# A nanobody against a DUF3168 protein, swap by swap

The starting design is a nanobody that lies across two helical stretches of its target, a DUF3168 domain-containing protein, using all three CDR loops and part of its framework. Every structure and binding outcome described here is a computer prediction, and none is a measurement.

Target sequence: MTEATIYALIGALADGQVYPYVVPLNAQGEPAVSPPWVVFSLPTDAMADVLCGQAESTVSFQVDVYSLDLDEAREIRDQALASLSVLGLENINKFPLYEPETRLHRASLEASVIV

Starting nanobody: QVQLVESGGGMVQPGGSLRLSCAASGFTFSRYWMSWVRRAPGKGPEWVSSINTSGSIMLYADSVKGRFTISRDNAKNTLYLQMNSLKPEDTALYYCAKLPTDKGDVTADWGQGTQVTVSS

This is the structural model for those sequences.
Amino acid sequence: MTEATIYALIGALADGQVYPYVVPLNAQGEPAVSPPWVVFSLPTDAMADVLCGQAESTVSFQVDVYSLDLDEAREIRDQALASLSVLGLENINKFPLYEPETRLHRASLEASVIV
Amino acid sequence: QVQLVESGGGMVQPGGSLRLSCAASGFTFSRYWMSWVRRAPGKGPEWVSSINTSGSIMLYADSVKGRFTISRDNAKNTLYLQMNSLKPEDTALYYCAKLPTDKGDVTADWGQGTQVTVSS
């Protein structure tokens, strides 16, 4: 399971504004796209491989949806969950964040896949 | 109502080829990314391939790159998977899946699947 796996299942969301690890930045270091957008990451896939020798290993991932509208951020996150559920997800956790300086809501999803 | 009907599975020897089809109805097929997912005996689901709305983006799992080709015909509402150089490890139940969009649909939908068996 890789970044390509996640992108292949959620790449249609947010009008295609779906990026690994970091949103595209302009020359001023600011997001180069308008909300909503999606960022995803696989923070622990290398550690799951280090536990090798077992018949099963896990890969964890996180999906962060950013929007100026909280309901929109949550809806896109739940659509991401629905798409990624074809992988057989475990340890599903949803959590929010609000960034007052940018007025962005972040709706986040983290989960694991047994590979 | 969304309906996805897979066909084209069967038994084939290693090195053989099959072409899977997925007939779609009950939704605007051309507006959705589509995927193939498989389940081998005793294993969880494995993503195989995805294609965007126009067919300009095609993505593959590493285990099938160079052997499988995804395509779609939006005029016929049909998704395809051409499988070449088949291996015993490709034995699985193959499903097509309609992926949600950011507008309205909050669920993925998939069919009953078509069985592919690769054995000598």
């Amino acid at each position: 399971m890789t970044e390509a796996t996640i992108y292949a299942l959620i790449g249609a969301l947010a009008d295609g504004q779906v990026y690994p690890y970091v949103v595209p930045l302009n020359a001023q270091g600011e997001p180069a796209v308008s909300p909503p957008w999606v960022v995803f990451s696989l923070p622990t896939d290398a550690m799951a491989d280090v536990l090798c020798g077992q018949a099963e290993s896990t890969v964890s991932f996180q999906v962060d949806v950013y929007s100026l509208d909280l309901d929109e951020a949550r809806e896109i996150r739940d659509q991401a969950l629905a798409s990624l559920s074809v992988l057989g997800l475990e340890n599903i956790n949803k959590f929010p964040l609000y960034e007052p300086e940018t007025r962005l809501h972040r709706a986040s999803l983290e989960a694991s896949v047994i590979v | 109502q969304v309906q996805l009907v897979e066909s084209g599975g069967g038994m084939v020897q290693p090195g053989g080829s099959l072409r899977l089809s997925c007939a779609a109805s009950g939704f605007t097929f051309s507006r959705y990314w589509m995927s193939w997912v498989r389940r081998a005996p005793g294993k969880g689901p494995e993503w195989v391939s995805s294609i965007n709305t126009s067919g300009s983006i095609m993505l593959y799992a590493d285990s099938v790159k160079g052997r499988f080709t995804i395509s779609r015909d939006n005029a016929k509402n049909t998704l395809y998977l051409q499988m070449n150089s088949l291996k015993p490890e490709d034995t699985a139940l193959y499903y097509c899946a309609k992926l949600p969009t950011d507008k309205g649909d909050v669920t993925a939908d998939w069919g009953q699947g078509t069985q592919v068996t690769v054995s000598s």

Residues are numbered sequentially along each chain, without an antibody numbering scheme. On one side of the interface, the nanobody's Trp33, Trp47, Ser50 and Leu59 gather around Ala8 on the target's N-terminal helix. On the other, CDR3 meets a later target helix around Gln79, while framework residues Val37, Pro45 and Trp110 rest against the target's Val86. Each step makes one swap in the best design so far and is judged against that design.

## CDR3 and CDR1 across the two helices

The first step is Pro100Tyr, at a CDR3 proline that sits against the target's Gln79 and Ser83. The swap is predicted to be harmful, so proline stays. The variant has no reliable placement on the target, which leaves its contacts unknown. Tyrosine may be too bulky here, and it also gives up proline's restraint on the loop backbone.

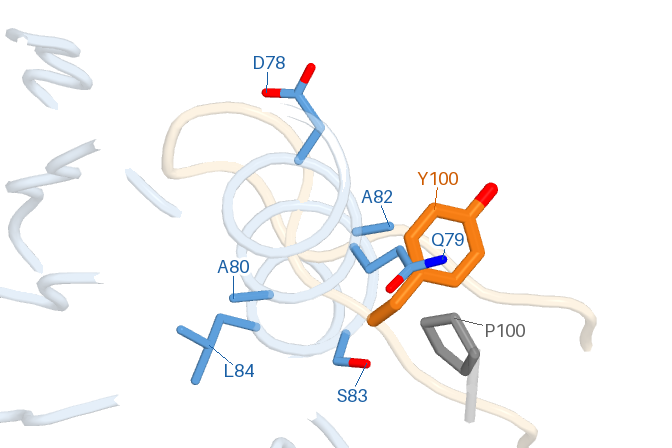
Pro100Tyr overlaid on the earlier pose, with the old side chain in gray, the new one in orange and target residues, including Gln79 and Ser83, in blue. Throughout, dashed lines are the polar contacts of just the one model drawn; the description keeps to bonds found in a majority of the models.

In CDR1, Trp33Val replaces a ring system that covers the target's Tyr7, Ala8, Gly11 and Ala12. This is computed to be unfavorable, and no convincing pose emerges. Alanine and glycine leave a shallow patch on a helix, which a broad indole can probably cover much better than a short, branched valine.

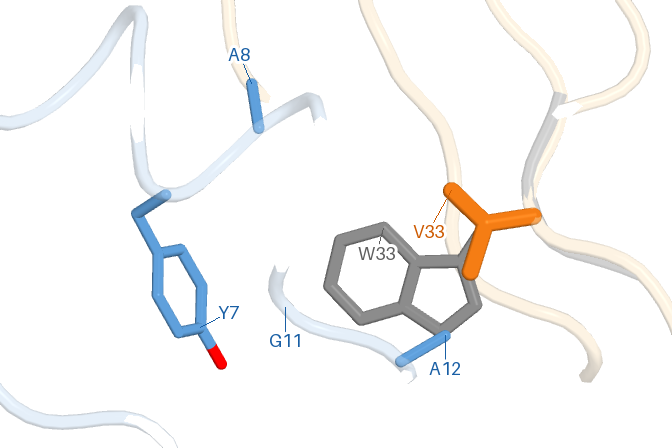
Trp33Val overlaid on the earlier pose beside target residues Tyr7, Ala8, Gly11 and Ala12.

Thr101Gly removes the side chain from a CDR3 residue whose backbone hydrogen-bonds to the target's Gln79. The swap is predicted to be very helpful, and the variant becomes the best design so far.

Gly101 itself only grazes the target's Leu13 and Gln79, but its neighbors find new partners. The backbone of Asp102 now bonds to Gln79, the backbone of Gly104 bonds to the target's Glu75, and Leu99 reaches the target's Ser83. Asp102 also gives up its bonds to the target backbone at Ala14 and Asp15, and escapes the like charge of Asp15. Glycine allows backbone angles that threonine resists, so the likely benefit is a loop free to settle along the helix.

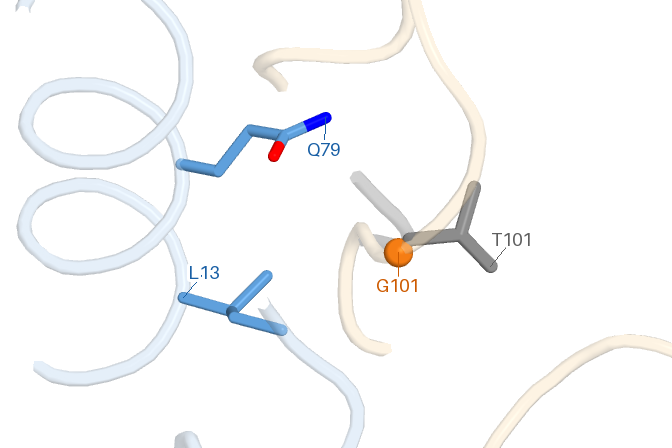
Thr101Gly with the target's Leu13 and Gln79.

With Gly101 carried forward, Trp33Ser puts a small hydroxyl side chain in place of the indole lying over target residues Tyr7, Ala8, Gly11 and Ala12. The computed effect is strongly unfavorable, and the nanobody cannot be placed with confidence. Serine presumably leaves most of this nonpolar patch uncovered.

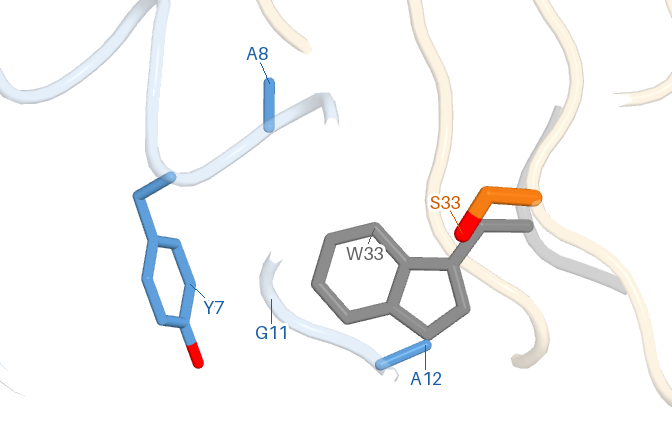
Trp33Ser facing Tyr7, Ala8, Gly11 and Ala12 of the target.

## The loop beside the target's Gln79

Val106Trp enlarges a CDR3 side chain that leans on the target's Gln79. It is predicted to be very harmful. There is no dependable pose to inspect, but a plausible reading is that the space between loop and helix cannot take an indole.

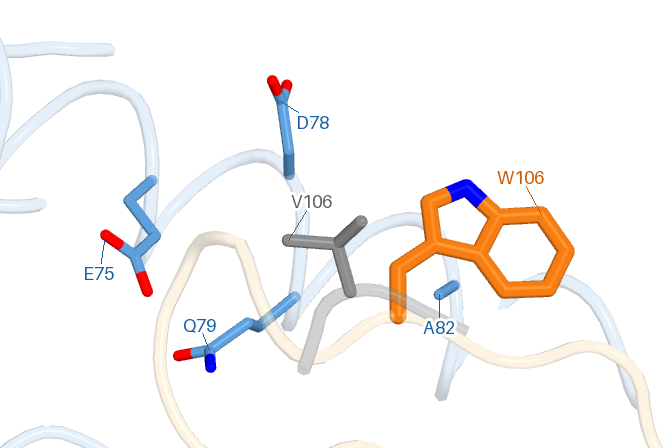
Val106Trp superimposed on the earlier pose near the target's Glu75, Asp78, Gln79 and Ala82.

Next, Asp102Leu trades an acid for a hydrophobic side chain, at a residue that holds the target's Gln79 through a backbone hydrogen bond. The change is computed to be favorable and joins Gly101 in the best design so far. Leu102 makes the same backbone bond and adds no new packing, so the contacts alone do not explain the gain. One possibility is that shedding a negative charge suits a target surface that carries Glu75 and Asp78.

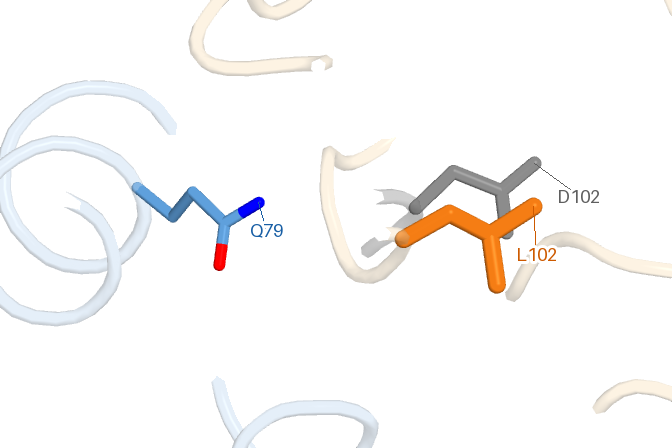
Asp102Leu next to the target's Gln79.

## Around the target's N-terminal helix

Trp33Phe offers a smaller aromatic ring to the target's Tyr7, Ala8, Gly11 and Ala12, all of which tryptophan touches. The prediction is that this is very harmful. Phe33 still meets Gly11 and Ala12 but loses Tyr7 and Ala8. That suggests aromatic character alone is insufficient, and that it takes the fused rings of tryptophan to span both turns of the helix.

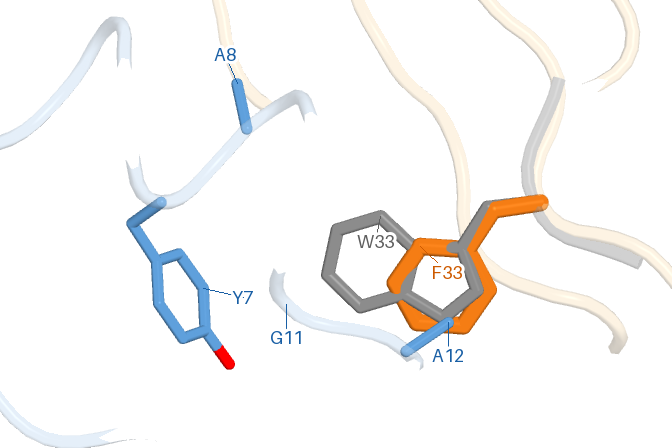
Trp33Phe alongside target residues Tyr7, Ala8, Gly11 and Ala12.

Trp33Leu tries an aliphatic side chain against the same four target residues. It is computed to be strongly unfavorable, with no trustworthy binding geometry. Leucine is hydrophobic, but it probably lacks the breadth and flatness needed to lie across this surface.

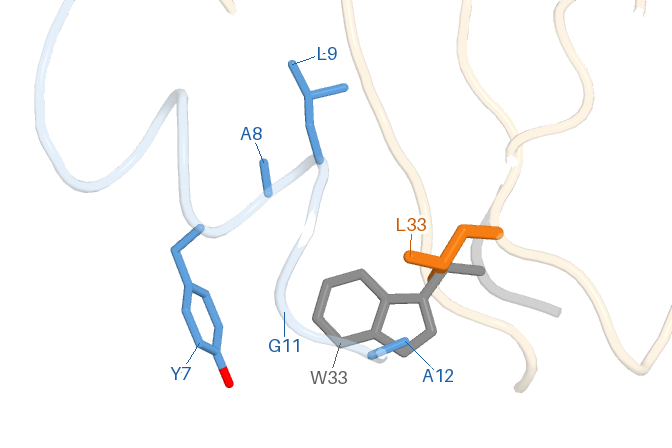
Trp33Leu with the target's Tyr7, Ala8, Leu9, Gly11 and Ala12.

In CDR2, Leu59Arg changes a residue that rests on the target's Tyr7 and Ala8. This swap is predicted to be very harmful, and the position of the nanobody becomes uncertain. The likely cost is exchanging a compact nonpolar contact for a long, charged side chain that finds no countercharge in either of those residues.

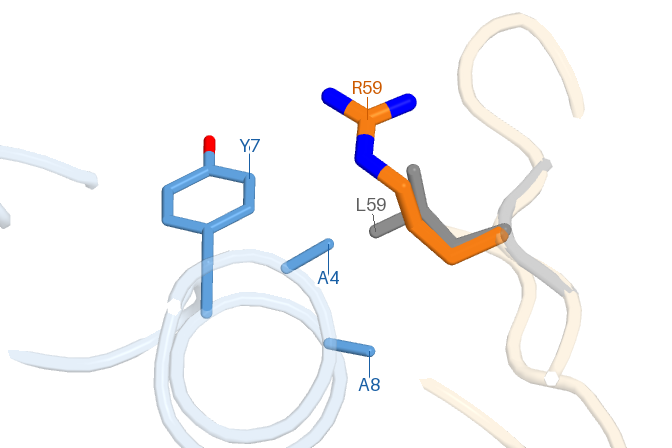
Leu59Arg laid over the earlier pose, with target residues Ala4, Tyr7 and Ala8.

Leu99Phe alters a CDR3 residue that bridges the two target helices, touching Leu9 on one and Ser83 on the other. The result is computed to be highly unfavorable, and leucine stays. No clear pose is available, though a larger, rigid ring may well fail to fit where leucine tucks in.

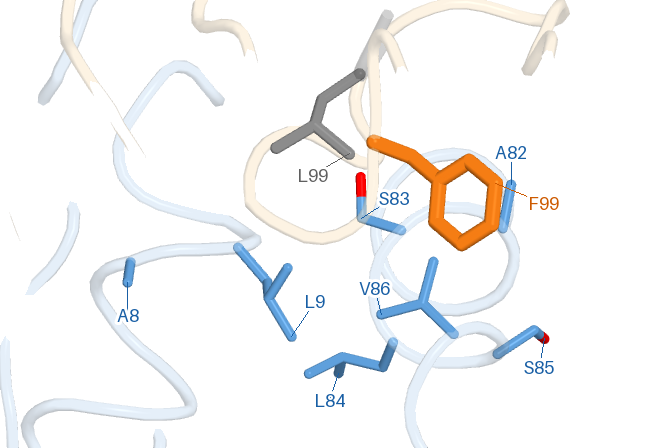
Leu99Phe on the earlier pose, among target residues including Leu9, Ser83 and Val86.

## Side chains facing the target's Gln79 and Ala8

Val106Asn introduces an amide where valine now touches both Glu75 and Gln79 of the target. It is predicted to be harmless but no real improvement, so valine is kept. Asn106 stays against Gln79 and adds a hydrogen bond to it, while the packing on Glu75 disappears. The gain and loss may roughly cancel, especially since an amide must give up bonds to water to make one at an interface.

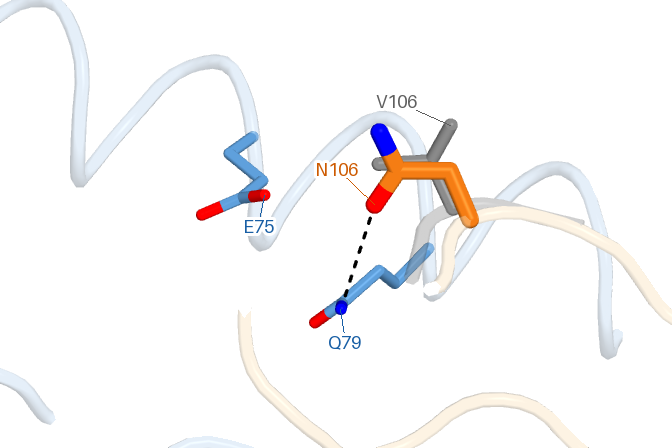
Val106Asn with Glu75 and Gln79 of the target.

Trp33Arg places a long, positively charged side chain where the indole meets the target's Tyr7, Ala8, Gly11 and Ala12. It comes out as strongly unfavorable in the computation, without a credible pose. Arginine has length and a flat tip, but this patch offers no acid to pair with. Together with valine, serine, phenylalanine and leucine, it points to a need for a surface that is both broad and largely nonpolar.

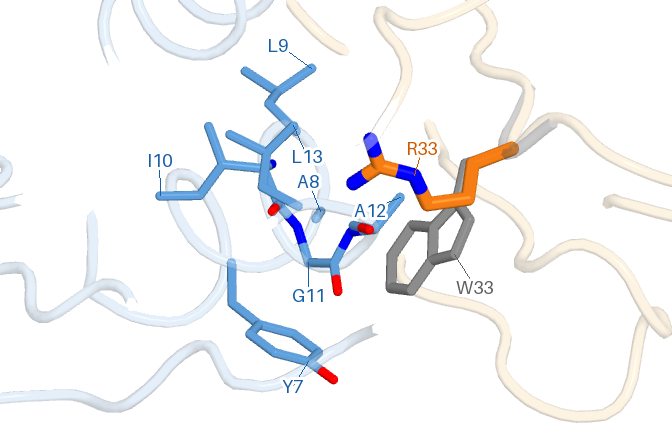
Trp33Arg superimposed on the earlier pose along target residues Tyr7 through Leu13.

## Along CDR3

Pro100Leu replaces the proline, which at this stage rests on the target's Gln79, with a more flexible hydrophobic residue. The swap is predicted to be very harmful and leaves the binding geometry unresolved. Both leucine and tyrosine are larger than proline and both release its backbone constraint, so either crowding or a change in loop shape could be responsible.

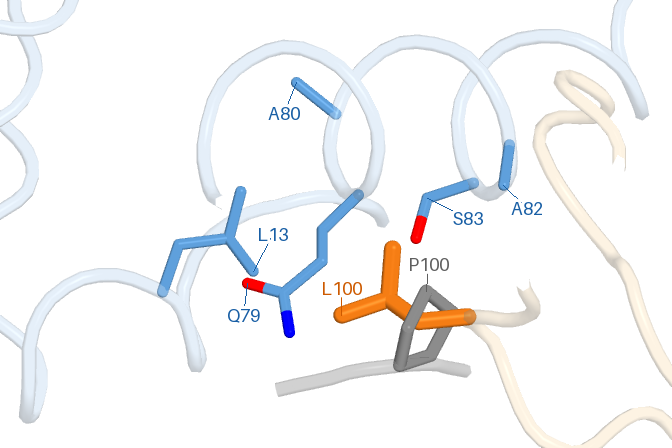
Pro100Leu overlaid on the earlier pose near the target's Leu13, Gln79 and Ser83.

Gly104Arg adds a side chain to the residue whose backbone bonds to the target's Glu75. Despite the opposite charges, it is computed to be highly unfavorable, and no reliable pose results. The loop may need glycine's unusual backbone angles, or simply its small size, to approach the helix. A nearby acid is of little use if the loop cannot accommodate the arginine.

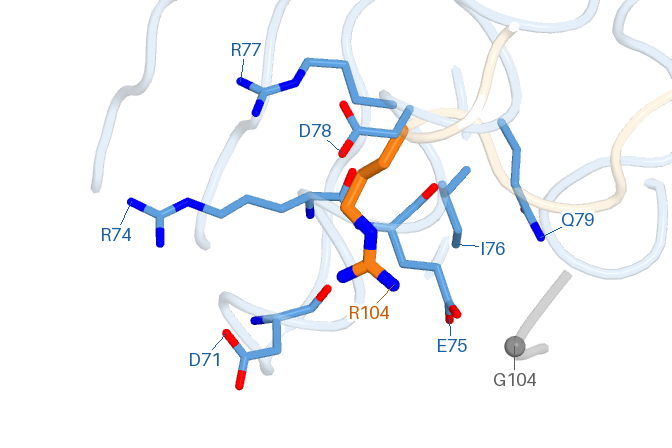
Gly104Arg on the earlier pose, with target residues including Arg74, Glu75, Asp78 and Gln79.

Leu102Thr puts a smaller, polar side chain on a residue that bonds to the target's Gln79 through its backbone. The predicted effect is neutral, and Leu102 remains in the best design so far. Thr102 keeps that bond, and farther along the loop Ala108 comes to rest on the target's Ala82. Since two quite different uncharged residues fare alike, the earlier gain here more likely came from removing aspartate than from anything special about leucine.

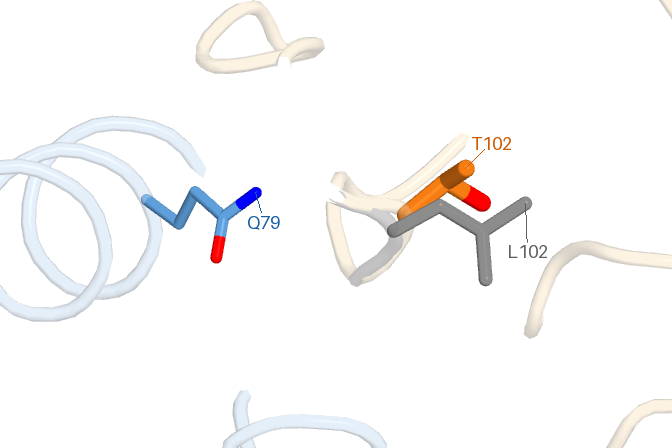
Leu102Thr beside Gln79 of the target.

Val106Leu adds one carbon to the side chain lying against the target's Glu75 and Gln79. Small as it is, the swap is predicted to be very harmful, and the variant finds no convincing placement. With valine and asparagine tolerated, and leucine and tryptophan not, the position seems to have a tight size limit. Asparagine branches as leucine does, but it is smaller and can hydrogen-bond to Gln79.

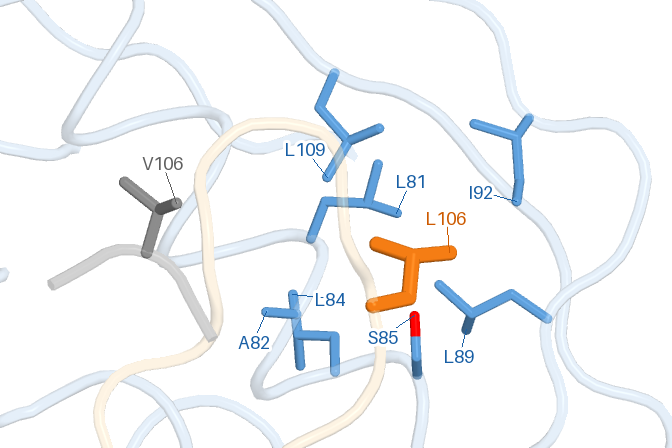
Val106Leu laid over the earlier pose, with target residues including Leu81, Ala82 and Ser85.

## Opposite the target's Ala82 and Ala8

Ala108Val enlarges a CDR3 residue that only brushes the target's Ala82. This is predicted to be helpful and is carried forward. Val108 now packs against Ala82, although Leu99 loses its contact with the target's Ser83. The two added methyl groups probably fill a small gap over the alanine, giving a nonpolar contact that outweighs the loss.

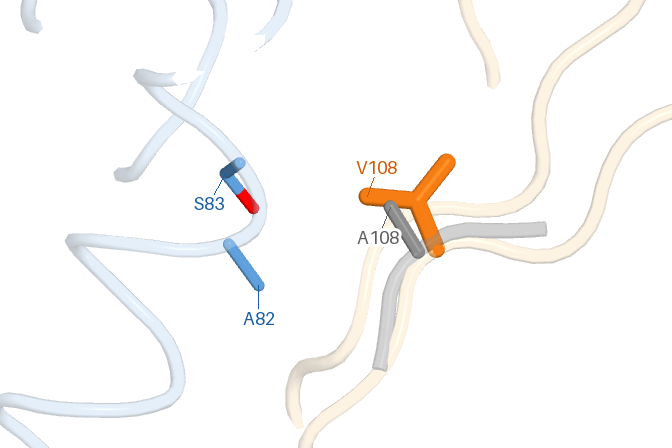
Ala108Val with the target's Ala82 and Ser83.

In CDR2, Ser50Glu replaces a serine that sits against the target's Ala8 and hydrogen-bonds to its backbone. The swap is computed to be strongly unfavorable, so serine stays. Without a dependable pose the reason is an inference: glutamate is probably too long for this close approach, would bury a charge, and cannot donate a hydrogen bond as the serine hydroxyl can.

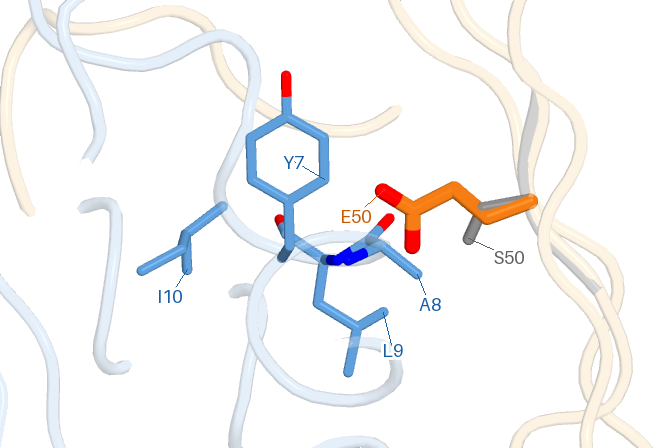
Ser50Glu superimposed on the earlier pose beside target residues Tyr7, Ala8, Leu9 and Ile10.

## The whole interface

The best design overall carries Thr101Gly, Asp102Leu and Ala108Val, all in CDR3. Together they are computed to be highly favorable relative to the start, and the interface is predicted with confidence.

Final nanobody: QVQLVESGGGMVQPGGSLRLSCAASGFTFSRYWMSWVRRAPGKGPEWVSSINTSGSIMLYADSVKGRFTISRDNAKNTLYLQMNSLKPEDTALYYCAKLPGLKGDVTVDWGQGTQVTVSS

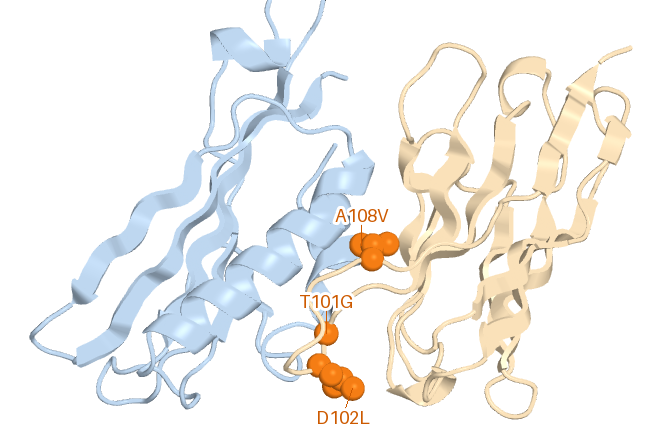
The final complex, with the target in pale blue, the nanobody in pale orange and the side chains that differ from the start as orange spheres.

On the target's N-terminal helix, the predictions favor a broad, mostly nonpolar cover. The nanobody's Trp33 spans the patch from Tyr7 to Ala12, and none of the replacements tried can stand in for it. Ser50 supplies a short hydrogen-bonding side chain at the target's Ala8, with Trp47, Ile57 and Leu59 packing nearby and Leu99 reaching the target's Leu9. The charged residues tried at nanobody positions 33, 50 and 59 are all predicted to be very harmful, as is phenylalanine at 99.

On the later helix, the predictions favor a CDR3 that presents its backbone, with residues 102 and 105 bonding to the target's Gln79 and residue 104 to Glu75. That arrangement goes with proline at 100, glycine at 101 and 104, and an uncharged residue such as leucine or threonine at 102. Position 106 suits a compact valine or asparagine, valine at 108 meets the target's Ala82, and framework Trp110 covers the target's Val86. The predictions favor a little extra bulk at 108, where there appears to be room, and argue against it at 99, 100, 104 and 106.